# Tuning a minibinder against a bacterial HEPN domain protein

The starting design was a 76-residue minibinder that laid two helices against its target, a bacterial RiboL-PSP-HEPN domain-containing protein. All the structures and binding effects described here came from computational prediction, with no laboratory measurement behind them.

Target sequence, possibly one domain of the full protein: MGYKEFFPFGTKSIEIIFNCSECGEEIVSEEHSIPHPNYLAEKASDSHNGITVNECCESCGTEYEININVGYGDAYVEIDDVEDDDILEIIEHQEEEDDEYYNDQIDSILSTTNYYDIFFNEIENLKSLNDVDLRNNNLQKTLLRQIYSSTISCLEDYLSSTLVFEVFNSEENFKNFVKTNPKIKDRKFSLNEIYDELGKIEDVVKKELLDVIYHDLPKVRNMYQDSLKIKFPEIGDLMLIIKTRHDMVHRNGKNKEGKIIEINEAIIDDVISKVSEFVLELESKIRPEEKMKGVIN

Starting binder: LSEADLQEIKELLDQVLADIAMFLQQMDDDFAEAFRKGELDEDKGTKIFLLYEGKIAMAFRMTFNDISAIVEAANS

Predicted starting complex, target first:
Amino acid sequence: MGYKEFFPFGTKSIEIIFNCSECGEEIVSEEHSIPHPNYLAEKASDSHNGITVNECCESCGTEYEININVGYGDAYVEIDDVEDDDILEIIEHQEEEDDEYYNDQIDSILSTTNYYDIFFNEIENLKSLNDVDLRNNNLQKTLLRQIYSSTISCLEDYLSSTLVFEVFNSEENFKNFVKTNPKIKDRKFSLNEIYDELGKIEDVVKKELLDVIYHDLPKVRNMYQDSLKIKFPEIGDLMLIIKTRHDMVHRNGKNKEGKIIEINEAIIDDVISKVSEFVLELESKIRPEEKMKGVIN
Amino acid sequence: LSEADLQEIKELLDQVLADIAMFLQQMDDDFAEAFRKGELDEDKGTKIFLLYEGKIAMAFRMTFNDISAIVEAANS
Repeated sequence: MGYKEFFPFGTKSIEIIFNCSECGEEIVSEEHSIPHPNYLAEKASDSHNGITVNECCESCGTEYEININVGYGDAYVEIDDVEDDDILEIIEHQEEEDDEYYNDQIDSILSTTNYYDIFFNEIENLKSLNDVDLRNNNLQKTLLRQIYSSTISCLEDYLSSTLVFEVFNSEENFKNFVKTNPKIKDRKFSLNEIYDELGKIEDVVKKELLDVIYHDLPKVRNMYQDSLKIKFPEIGDLMLIIKTRHDMVHRNGKNKEGKIIEINEAIIDDVISKVSEFVLELESKIRPEEKMKGVIN
Repeated sequence: LSEADLQEIKELLDQVLADIAMFLQQMDDDFAEAFRKGELDEDKGTKIFLLYEGKIAMAFRMTFNDISAIVEAANS
């Protein structure tokens, strides 16, 4: 049984190029949609969903059963009666940004309510990694850059998921988002368009919430303040941190002048602390009842 | 951590760096293609950026989970 891995994130469909084991001719499969992983699974091994497709060698008529299996974090193809080396290439086609794409992402976000806990669980894992000594200066710097970048990714995941959740779980917040969004608020419709456009409002809001770079903190601040009617925490320290993260990822750890950016365990501790304090402050403004839970309950 | 554990972590970090370099090149190619077709505006640029930032973030997360598992096993 031939086996080949691929990276499934952002992939809608694949084409598989393999050699026929009977005649040796190259087979190029049709485009096959890949299954979505079960993001609600408790274990990574339980996240896998699979489909079976059939292909035929046009030269000799031999039929092949192809299994496409996708989890969160890995994916693979298996073909009966071929060797691993017979699977030459998996051509990945990217997700199209249509209504189904946005619906699926929103549905995934709305399926959970514990984004604060998710953030702090990930932060604890990053703190543990910051304590690891790899006894290799270049690898240690690589690990620390990864922790730095992952801390910002955790922040972005918290900001996007929390805003989507709060906008879609409150009619007031949803109306406030629509009334204030620069791409929505000034749209004009004729009277004969109103019923069709009312049916599309939710889809437009899904797109506008997801088509945002969530480390663009000034924009995200406006979205939070306008939709949730809260005062967003001060962003100055985080904007400096995010600028340095850009260089960690996109300049291979060098600033615009080509100089290596200083990074060490203490800098990472400071970054984690500042991001954590920001999330704590923001959460307390979104859910002030949690601070008073012991008094009320 | 054993020397075998440190070598495994090294291989994971080398792999994620290669993946990130590939995704950054693919992102540059997609920006250039959109520009050449006259399709590059703020919305299109944001979508290209988000796709590849998502790929990079997922690559980091996968590597982070693997490293954490090695460290946790060594401390058991």

The binder's first helix set Leu6, Ile9 and Leu13 against a greasy patch formed by target Leu134, Leu139 and Leu143. Its second helix made most of the remaining contacts, reaching the target loop around Ile213, the rings of target Phe7 and Phe9, and a helical surface around target Leu129 and Gln146.

Each step below mutated the template, meaning the best design so far, and was judged against it. Mutations always refer to the binder.

## Step 1: Glu3Asp + Phe49Tyr

When Glu3Asp + Phe49Tyr was introduced, the predicted verdict for binding was improvement. In the first helix, the shorter Asp3 kept the salt bridge to target Arg135. In the second, Tyr49 rested on target Ile213 and His215 as phenylalanine had, and added a hydrogen bond to His215. Elsewhere, binder Lys55 lost its hydrogen bond to the backbone of target Phe9.

Tyrosine offers a polar group without giving up the ring, which plausibly suits a site beside histidine. Because the mutations came together, though, neither can take the credit alone. Both entered the template.

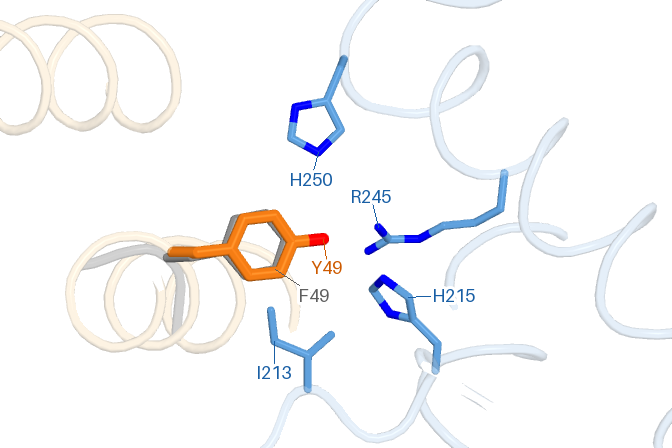
Phe49Tyr, with the old side chain in gray, the new one in orange, and target Ile213, His215, Arg245 and His250 in blue. Each close-up shows one of several predicted models, with close polar atoms joined by dashes; the description keeps to bonds found in a majority of the models.

## Step 2: Thr46Arg

Thr46Arg probably impaired binding, and by a wide margin in the prediction. Thr46, in the second helix, had nestled against target Ile213, whereas arginine found no lasting partner. The binder shifted, and its Leu13, Leu24 and Lys47 lost touch with target Leu139, His250 and Glu97, respectively. A long, charged side chain seemingly could not fit where the compact threonine had sat. The template kept Thr46.

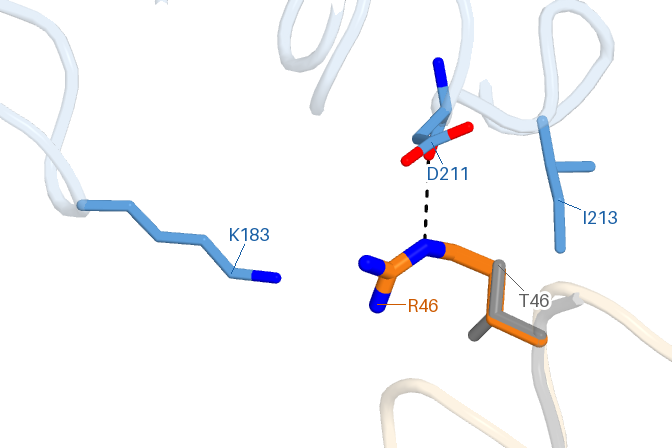
Thr46Arg near target Lys183, Asp211 and Ile213, with the old binder overlaid on the new pose.

## Step 3: Leu6Asp

Carrying Leu6Asp, the binder was expected to attach far less firmly. Leu6 had leaned from the first helix onto target Leu134 and Arg135, but the variant could not be placed reliably on the target. Even with an arginine nearby, the likely problem was putting a water-loving carboxylate against a leucine. The mutation was dropped.

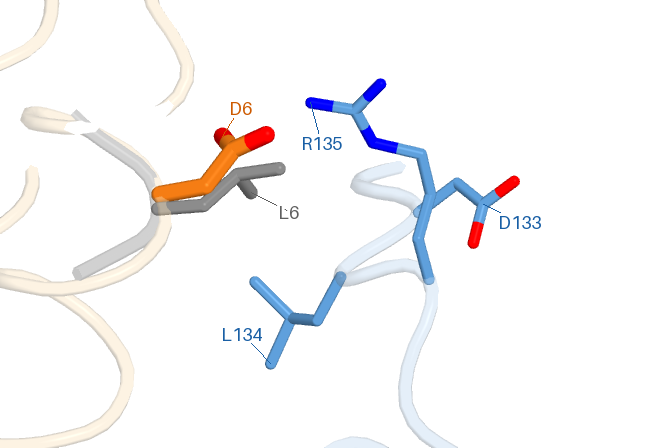
Leu6Asp superimposed on the earlier pose, beside target Asp133, Leu134 and Arg135.

## Step 4: Tyr49Pro

With Tyr49Pro in place, predicted binding fell steeply. No trustworthy arrangement of the complex emerged. Proline removed the aromatic side chain that had covered target Ile213 and hydrogen-bonded to target His215. It also lacks the backbone hydrogen that a helix relies on, so it may have disturbed the second helix itself. Tyrosine stayed.

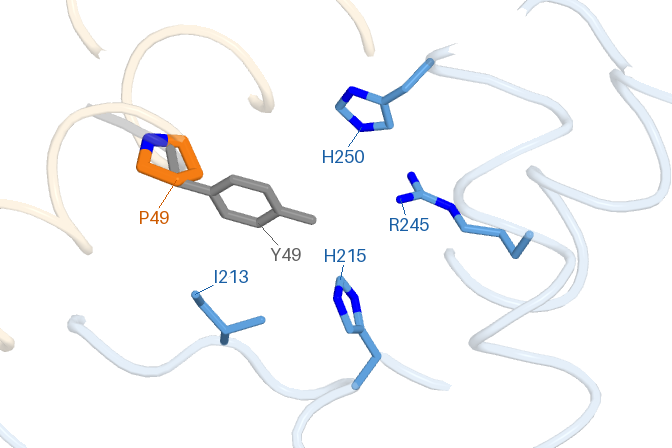
Tyr49Pro mapped onto the earlier pose, with target Ile213, His215, Arg245 and His250.

## Step 5: Asp43Leu

Asp43Leu: a much worse binder, by prediction. Asp43, in the second helix, had formed a salt bridge with Lys183 in a target loop. Leucine cannot pair with a charge, and the variant's position on the target became uncertain. That suggested the ion pair helped to locate the binder, and the template retained it.

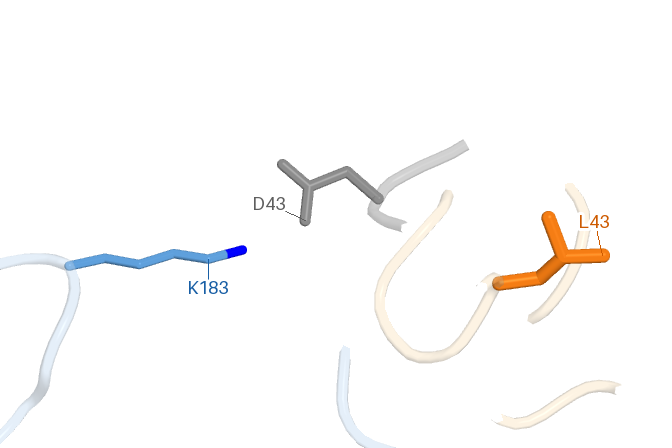
Asp43Leu shown in the earlier pose, next to target Lys183.

## Step 6: Val71Ala

Introducing Val71Ala brought a decline in computed binding. Val71, near the end of the second helix, had touched target Val132, while alanine made no consistent contact. Alanine is generally the better helix former, so the loss more likely came from its shorter reach toward this hydrophobic partner. Valine was kept.

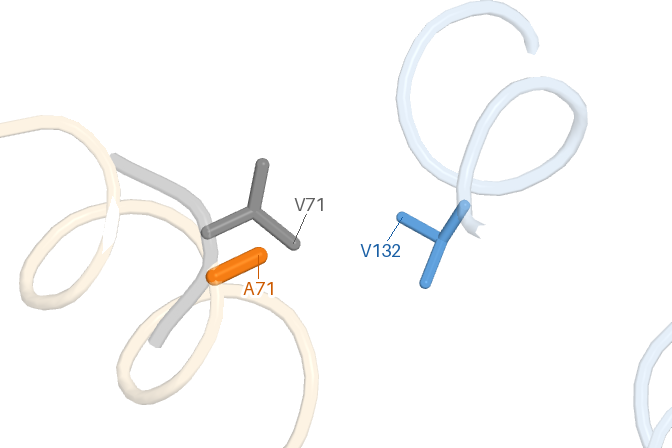
Val71Ala beside target Val132.

## Step 7: Lys55Ile + Ile56Tyr

Once Lys55Ile + Ile56Tyr went in, the modelled verdict was severe impairment. Locally, these second-helix changes looked harmless. Ile55 settled against target Phe9, which lysine had only grazed, and Tyr56 kept isoleucine's contact with target Val249.

However, the binder moved, and its Glu53 lost a hydrogen bond to target His250. The bulkier tyrosine or the missing charge could have been responsible, but this step did not separate them. Neither mutation was carried forward.

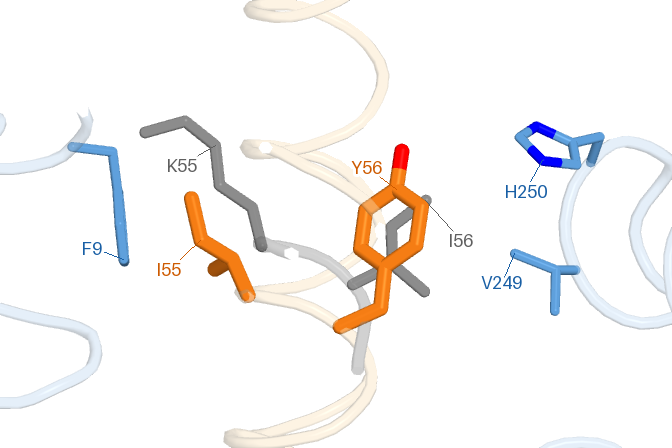
Lys55Ile + Ile56Tyr with target Phe9, Val249 and His250.

## Step 8: Leu50Trp

Leu50Trp probably weakened binding a great deal, according to the prediction. From the second helix, Leu50 had fitted against target loop residues Asp211, Val212 and Ile213. With tryptophan there, the binder had no convincing placement. Both side chains are hydrophobic, so the large, rigid ring system was presumably a poor match in shape. The template was unchanged.

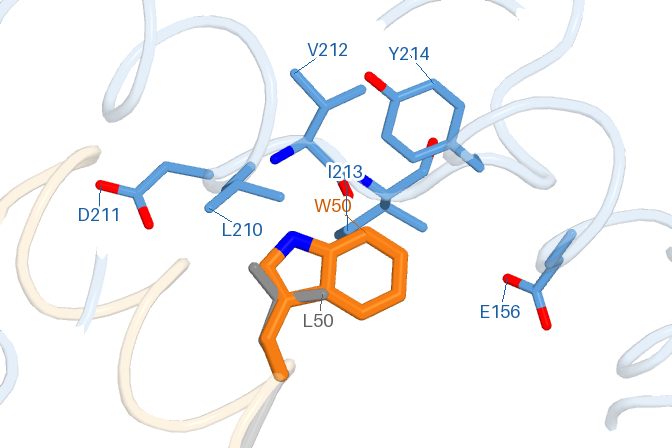
Leu50Trp overlaid on the earlier pose, among target Glu156, Leu210, Asp211, Val212, Ile213 and Tyr214.

## Step 9: Thr63Asn

Carrying Thr63Asn, the binder was predicted to hold the target much less firmly. Thr63, in the second helix, had merely brushed target Gln146, yet the asparagine variant could not be positioned with any certainty. Such a light contact did not explain so large a loss. Threonine remained.

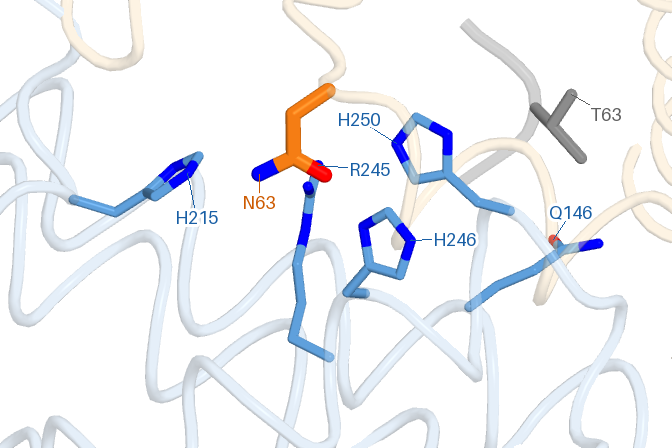
Thr63Asn placed in the earlier pose, with target Gln146, His215, Arg245, His246 and His250.

## Step 10: Leu1Phe

With Leu1Phe in place, modelled binding dropped sharply. Leu1 sat in the loop at the binder's tip, in glancing contact with target Val132, Asp133 and Arg135. The phenylalanine variant yielded no dependable complex, and those faint contacts offered no clear reason why. It was set aside.

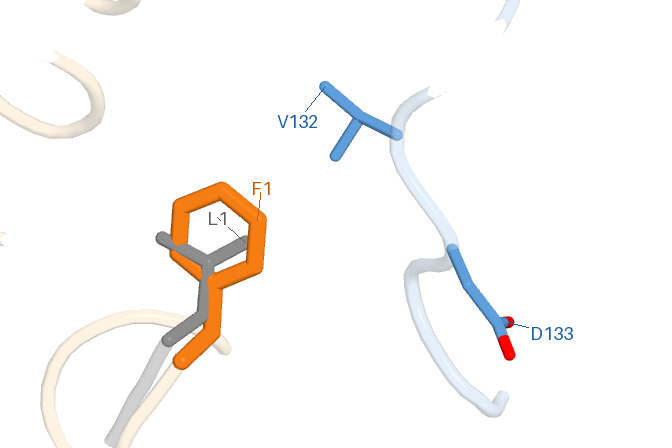
Leu1Phe superimposed on the earlier pose, near target Val132 and Asp133.

## Step 11: Asp66Lys

Asp66Lys: a better predicted binder. Asp66, in the second helix, had lacked a regular partner, but lysine formed a salt bridge with Glu5 on a target strand. Binder Leu51 also gained contact with target Phe9. The longer, positive side chain apparently put an idle position to use by reaching an acidic neighbor. Lys66 joined the template.

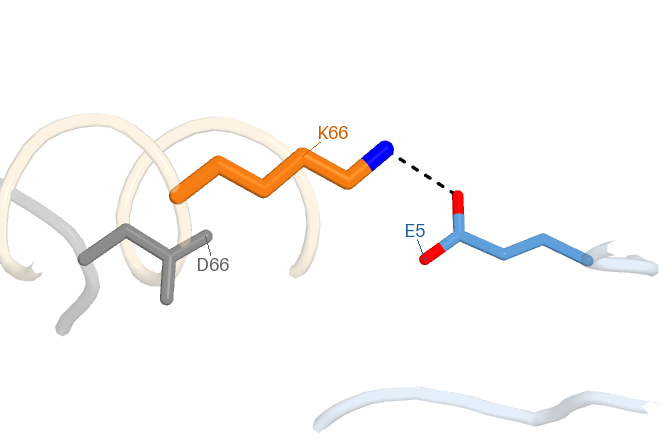
Asp66Lys alongside target Glu5.

## Step 12: Leu1Glu

Introducing Leu1Glu gave a large decline in expected binding. In place of leucine's faint contacts, Glu1 made a backbone hydrogen bond to target Arg135. Binder Asp19 also met target Phe7, while binder Lys55 gained a hydrogen bond to that residue's backbone and a salt bridge to target Glu92.

These gains left the result unexplained, a reminder that extra contacts need not mean a better design. Leu1 stayed, having outperformed both an aromatic and an acidic replacement.

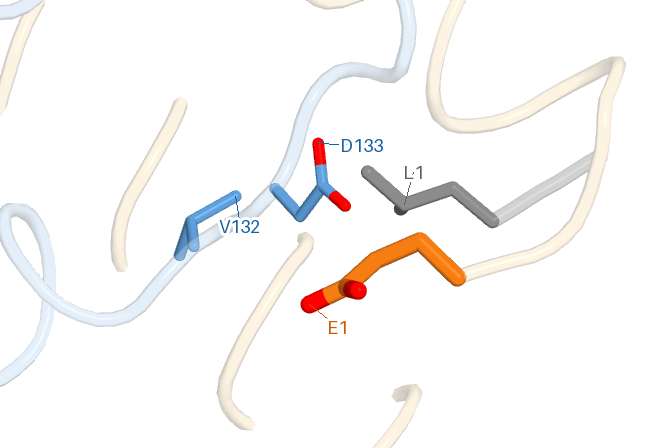
Leu1Glu near target Val132 and Asp133.

## Step 13: Phe64Leu

When Phe64Leu was introduced, the computed verdict for binding was improvement. Phe64 had projected from the second helix toward target Leu126, Leu129, Gln146, Ile147 and Ser150. Of these, leucine kept only Leu129 and Gln146, and binder Leu51 lost its contact with target Phe9.

The contacts alone did not account for the gain. Possibly a smaller, more flexible hydrophobic side chain sat more comfortably against the target's helices. Leu64 entered the template.

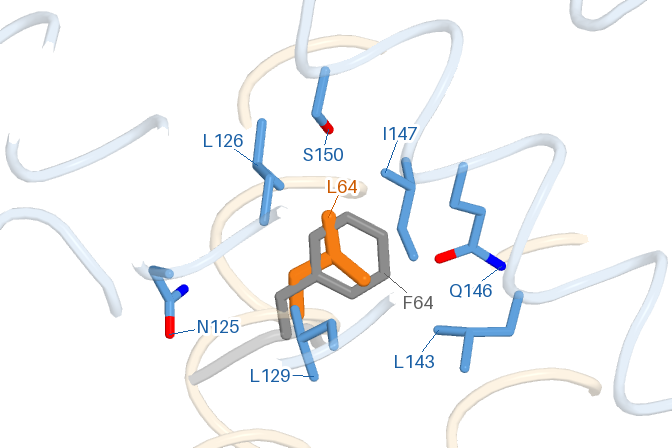
Phe64Leu among target Asn125, Leu126, Leu129, Leu143, Gln146, Ile147 and Ser150.

## Step 14: Leu13Phe

Leu13Phe probably made little difference to predicted binding. In the first helix, phenylalanine kept leucine's contacts with target Leu139, Thr142 and Leu143 and extended to target Leu134 and Gln146. Meanwhile, binder Leu17 came away from target Thr142, so gains and losses may have cancelled. The template kept Leu13.

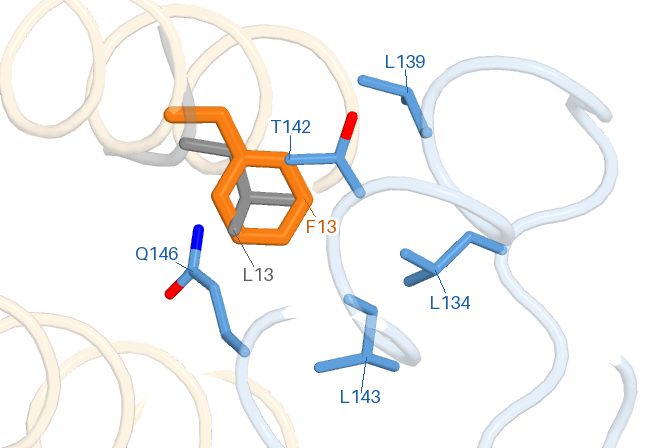
Leu13Phe with target Leu134, Leu139, Thr142, Leu143 and Gln146.

## The final design: Glu3Asp + Phe49Tyr + Phe64Leu + Asp66Lys

The best design combined the mutations from steps 1, 11 and 13. It was predicted to bind far better than the start, and its interface was modelled with confidence.

Final binder: LSDADLQEIKELLDQVLADIAMFLQQMDDDFAEAFRKGELDEDKGTKIYLLYEGKIAMAFRMTLNKISAIVEAANS

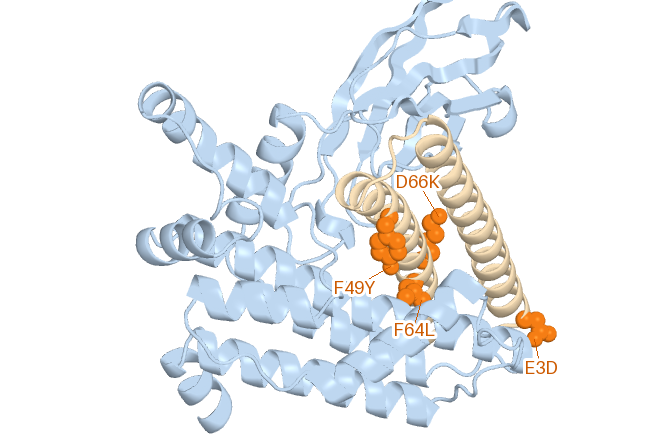
The final complex, with the target in pale blue, the binder in pale orange and the side chains changed from the start as orange spheres.

## What this target wants from a binder

The predictions favored a close fit to the target loop around Ile213, with the binder supplying a compact Thr46, an aromatic ring at position 49 (tyrosine in the best design) and a medium-sized Leu50. They also favored hydrophobic binder residues elsewhere: Leu6 against target Leu134, Val71 against target Val132, and leucine over phenylalanine at position 64. Binder position 13 accepted either of those two.

Around this packing, the favored design paired opposite charges. Binder Asp43 with target Lys183 and binder Lys66 with target Glu5 each had support from a single mutation. Binder Asp3, Glu53 and Arg61 also bridged to target Arg135, Arg245 and Asp157, respectively, though those charges were never removed.

On the binder, the predictions argued against much bulkier side chains at 46 or 50, proline at 49, an acid at 6, losing the acid at 43, and trimming 71. They also favored keeping Leu1, Thr63 and the Lys55 and Ile56 pair, even though the local contacts gave little warning of their sensitivity.